The binder covered a patch of loops and strands, with one end of a helix, on the peroxiredoxin Bcp from Xanthomonas campestris pv. campestris. Lysines and arginines dotted this surface, with a proline on one flank and a methionine and a tyrosine on another.

Target sequence: MTDAVLELPAATFDLPLSLSGGTQTTLRAHAGHWLVIYFYPKDSTPGCTTEGLDFNALLPEFDKAGAKILGVSRDSVKSHDNFCAKQGFAFPLVSDGDEALCRAFDVIKEKNMYGKQVLGIERSTFLLSPEGQVVQAWRKVKVAGHADAVLAALKAHAKQ

Starting minibinder, 71 residues in three helices: GSKEERERRLKLIMKFLLEVGSKELAKEIMKEIEKQFNEDDEEDEEEYEELEFLFYYIFDKFDKAEEEKNQ

Binder helix 3 made most of the contacts, including salt bridges to target K42, K111 and R123. Helix 1 leaned on target M113 and Y114, and helix 2 on target P46. All structures and effects described here came from computation, with nothing measured at the bench. Each round mutated the best design so far, called the parent.

Round 1 made Y48→W/F53→Y in helix 3. Y48 had rested on target K142, and F53 among target K109, K111, M113, V118 and G120. The modelled interface improved, and this became the parent. The binder shifted: W48 had no stable partner, while Y53 kept K111 and G120 and hydrogen-bonded to the backbone of target I121. Binder E45 reached target K142 and binder E50 bonded to target N112, although binder Y56 lost target R74. The new hydroxyl plausibly anchored the ring, but neither mutation was tested alone.

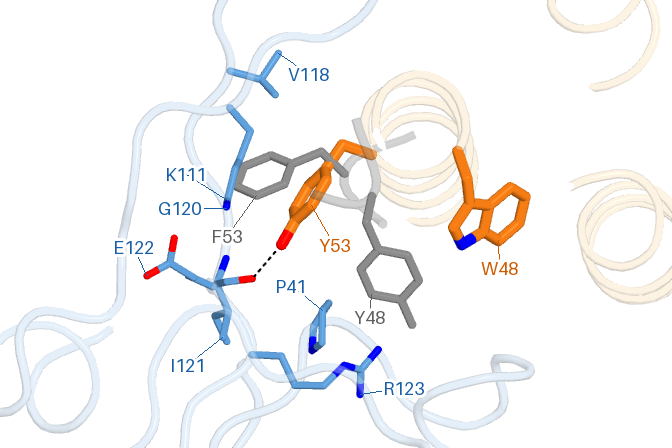
F53→Y and Y48→W near target K111, G120 and I121, with old side chains gray, new ones orange and target residues blue. In every panel, a dashed line is a polar contact in that particular model; the text goes by what most predictions agree on, which may be fewer bonds.

Round 2 tried M30→Q/L54→I. M30, in helix 2, had touched target P46, and L54, in helix 3, target M113 and Y114. The result was a predicted loss, so the parent stayed. Both replacements kept those partners, but binder E50 let go of target N112, and binder L51 of Y114. A polar glutamine may suit proline less well, or isoleucine's branching near the backbone may have disturbed the local fit.

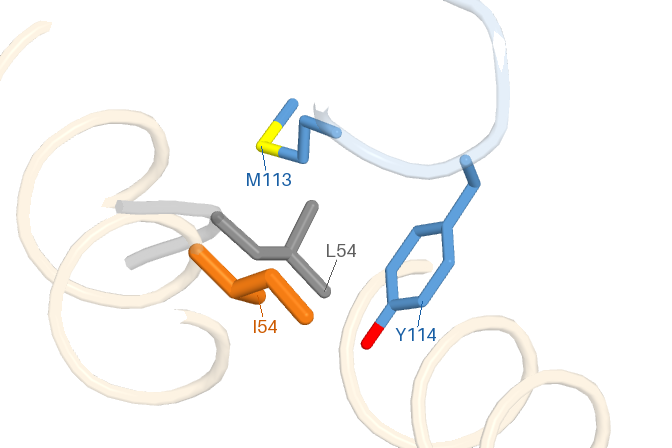
L54→I beside target M113 and Y114.

In round 3, E34→V/D60→W replaced a helix 2 glutamate that grazed target P46 and a helix 3 aspartate paired with target K42. By the model, this design was far less likely to bind, and it was dropped. It could not be placed reliably, leaving no contacts to interpret. Trading a salt bridge for a bulky indole seemed the likelier cause.

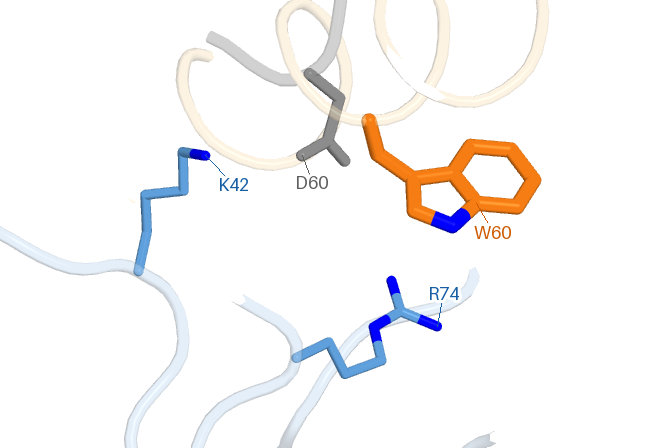
D60→W with target K42 and R74.

Round 4 brought K27→L/N38→D. K27, in helix 2, had lain against target S44, while the loop residue N38 had no lasting contact. Predicted binding was essentially unchanged, and the parent was kept. L27 settled on target P46 and binder Y57 left target M113, perhaps an even exchange.

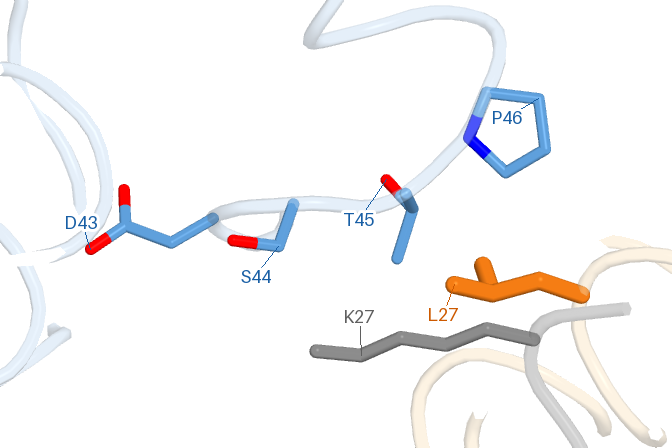
K27→L near target D43, S44, T45 and P46.

Round 5, L51→W/L54→V, changed two helix 3 leucines that lay against target Y114, with L54 also touching M113. The pair was expected to reduce affinity and was discarded. W51 found no stable contact, and V54 held only Y114. Tryptophan was possibly too large and valine too short, and new contacts from helices 1 and 2 apparently did not compensate.

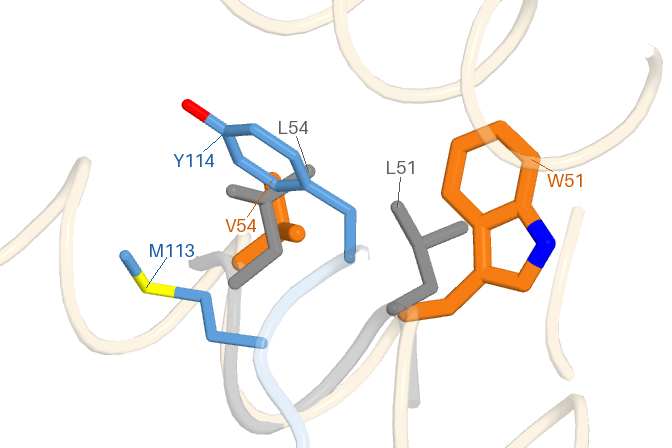
L51→W and L54→V beside target M113 and Y114.

Round 6 combined K27→H/E47→V, replacing the lysine on target S44 and a helix 3 glutamate without a regular partner. The modelled interface deteriorated, leaving the parent in place. H27 bonded to the S44 backbone and touched target T45 and P46, and the V47 backbone bonded to target Y114. However, binder E45 left target K142, and binder E49 lost its salt bridge to target K111. Those lysine contacts may have been worth more than the additions.

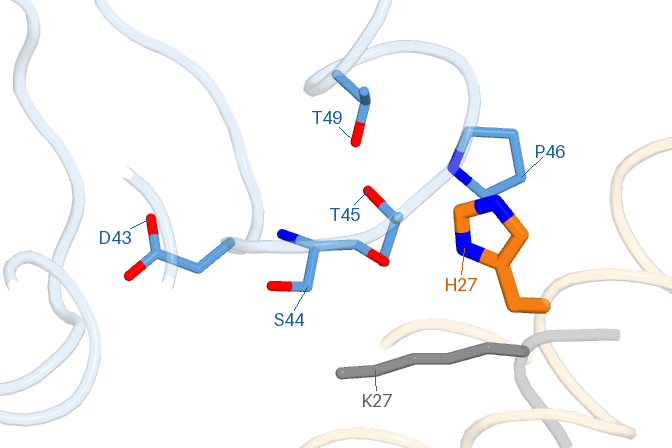
K27→H near target S44, T45 and P46.

Round 7 tested E47→L/L54→F, at the same free glutamate and the leucine on target M113 and Y114. There was no clear predicted gain or loss, and neither mutation was retained. F54 kept M113, while L47 and binder M14 met Y114, and binder E45 lost target K142. The neighbours may have made up for the tyrosine contact that position 54 gave up.

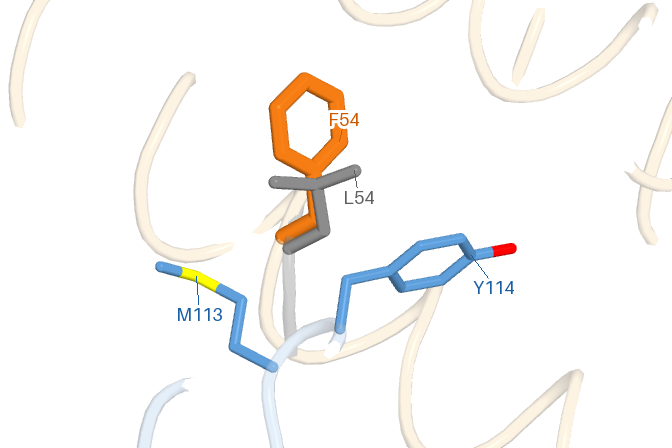
L54→F beside target M113 and Y114.

Round 8 was a single mutation, L10→I, at a helix 1 residue resting on target Y114. It was predicted to improve binding and was carried forward. I10 only brushed the tyrosine, but binder E47 now packed against it and hydrogen-bonded to it. The benefit was probably indirect, with the reshaped side chain letting Y114 settle against helix 3.

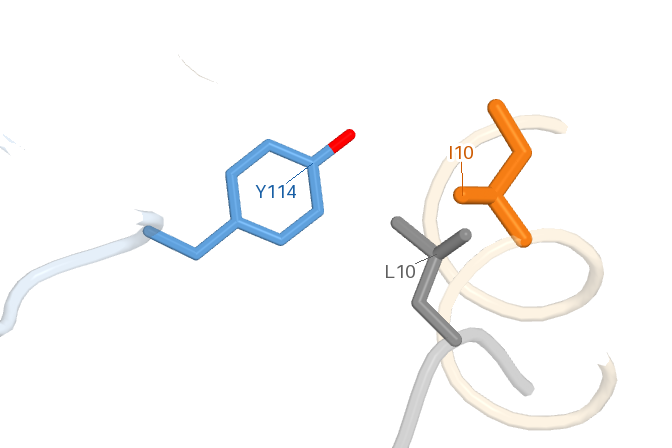
L10→I beside target Y114.

Round 9 made K27→E/L51→T. In this parent K27 only skimmed target S44 and P46, while L51 lay on target Y114. The pair was expected to enhance affinity and gave the next parent. E27 stayed marginal, whereas T51 kept the packing and added a hydrogen bond to Y114. Binder E50 bonded to that tyrosine's backbone, and binder M30 and E34 gained target T45 and P46, respectively. Hydrogen bonds from binder E47 to Y114 and binder Y56 to target R123 were lost. Threonine, offering both a methyl and a hydroxyl, plausibly suited the tyrosine, although this round could not separate the mutations.

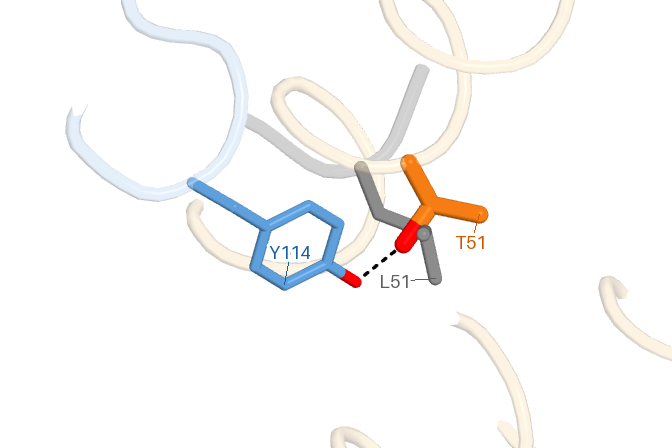
L51→T beside target Y114.

In round 10, E7→R/K69→A altered a helix 1 glutamate on target Y114 and a lysine near the binder's C terminus with no regular partner. The modelled interface held level, and the parent remained. R7 still lay on Y114, amid small packing changes elsewhere, suggesting that this contact depended little on charge.

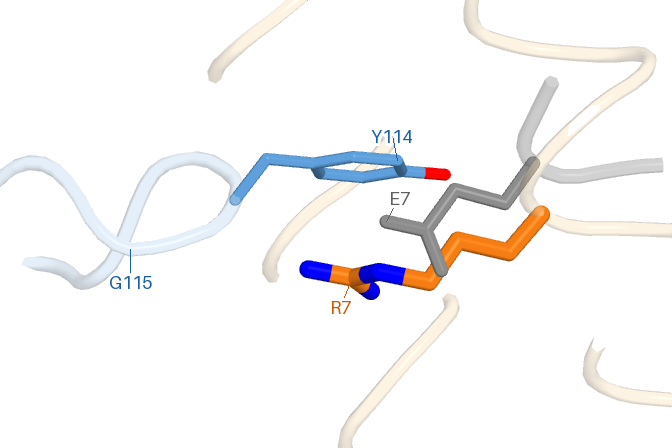
E7→R near target Y114 and G115.

Round 11 tried E39→L/T51→I. E39 sat in a loop without lasting target contact, and T51 was hydrogen-bonded to target Y114. The mutations were predicted to impair binding and were not kept. L39 remained unengaged, while I51 touched Y114 without the bond, and binder E50 lost its packing there. Since isoleucine branches like threonine, the missing hydroxyl or extra bulk was the likely cause, even though binder E47 regained its bond to Y114.

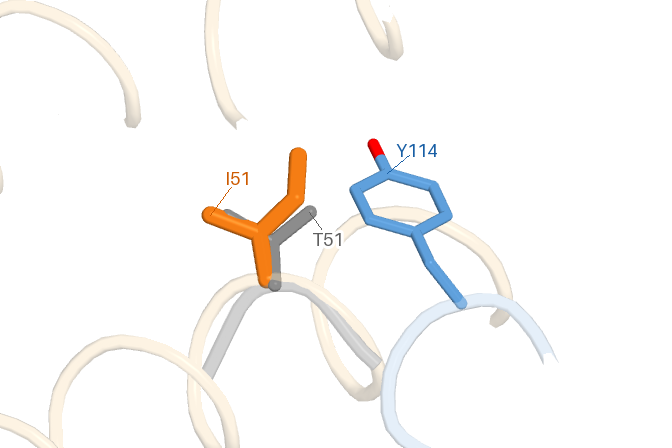
T51→I beside target Y114.

Round 12, E7→R/Y56→A, changed the glutamate on target Y114 again, along with a helix 3 tyrosine spanning target P41, K42 and T45. Expected affinity hardly moved, and the parent stood. R7 kept Y114, and A56 reached only K42. Either the ring contributed little, or new contacts, including a salt bridge from binder E27 to target K86, offset its removal.

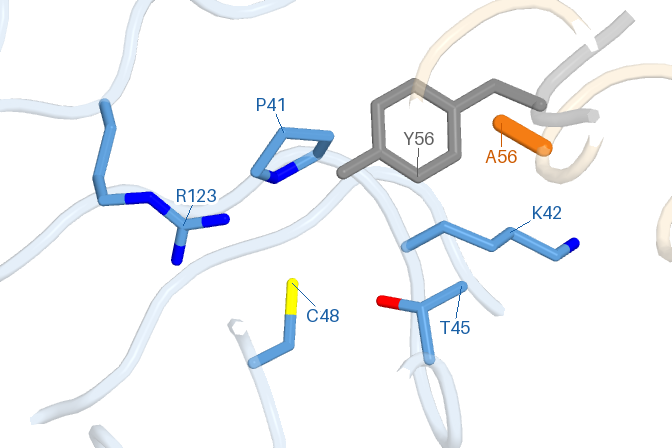
Y56→A among target P41, K42, T45, C48 and R123.

Round 13 made E50→N/D60→E in helix 3. E50 had hydrogen-bonded to target N112 and the Y114 backbone, and D60 had paired with target K42. A large predicted loss followed, and the design was set aside. No trustworthy placement emerged. Asparagine is shorter and neutral, and glutamate longer than aspartate, so precise reach may have mattered at either site.

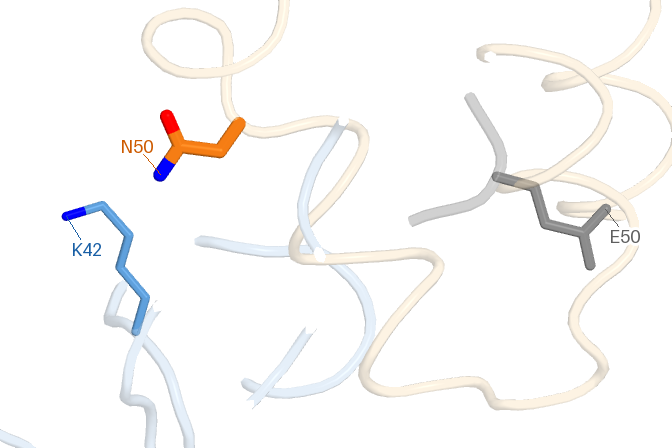
E50→N, with the old binder superimposed on the new pose and target K42 drawn.

Round 14 tested E27→L alone, where the glutamate had just grazed target S44. By the model, binding was about as likely as before, so the parent was retained. L27 lay on target P46, as in round 4, while binder E34 lost that contact. This tolerance hinted that the predicted gain in round 9 owed more to T51.

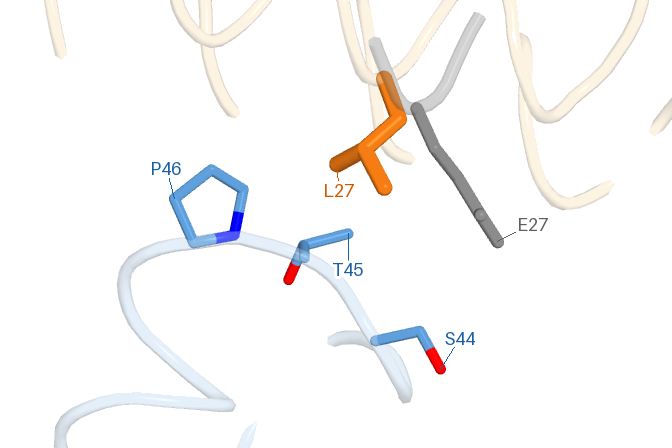
E27→L near target S44, T45 and P46.

The best design was therefore that of round 9, carrying L10→I/K27→E/Y48→W/L51→T/F53→Y. It showed a large predicted gain over the start, with an interface modelled at moderate confidence.

Final sequence: GSKEERERRIKLIMKFLLEVGSKELAEEIMKEIEKQFNEDDEEDEEEWEETEYLFYYIFDKFDKAEEEKNQ

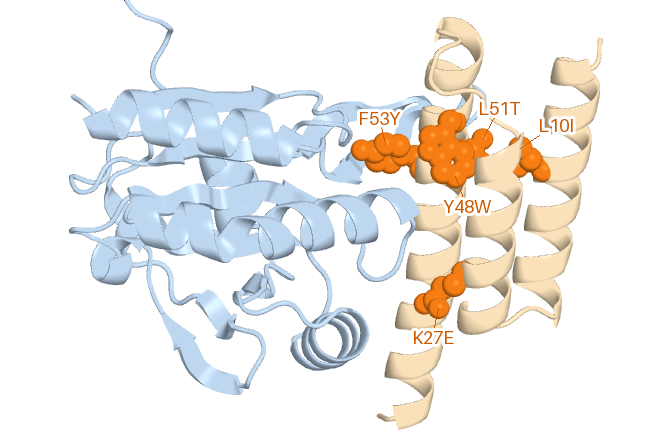
The final complex, with the target pale blue, the binder pale orange and side chains that differ from the start as orange spheres.

The predictions favored a binder whose helix 3 gripped target N112, M113 and Y114, using glutamate at 50, a small hydroxyl-bearing residue at 51, and leucine, or perhaps phenylalanine, at 54. Isoleucine was preferred to leucine at nearby position 10. The favored design also bonded Y53 to the target backbone and set acids against target lysines: E45 on K142, E49 on K111, and D60 and D63 on K42. Binder positions 7, 27 and 56 appeared more forgiving. The changes to avoid, all seen only in pairs, were larger nonpolar residues at 51, isoleucine or valine at 54 and, above all, disturbing the acids at 50 and 60.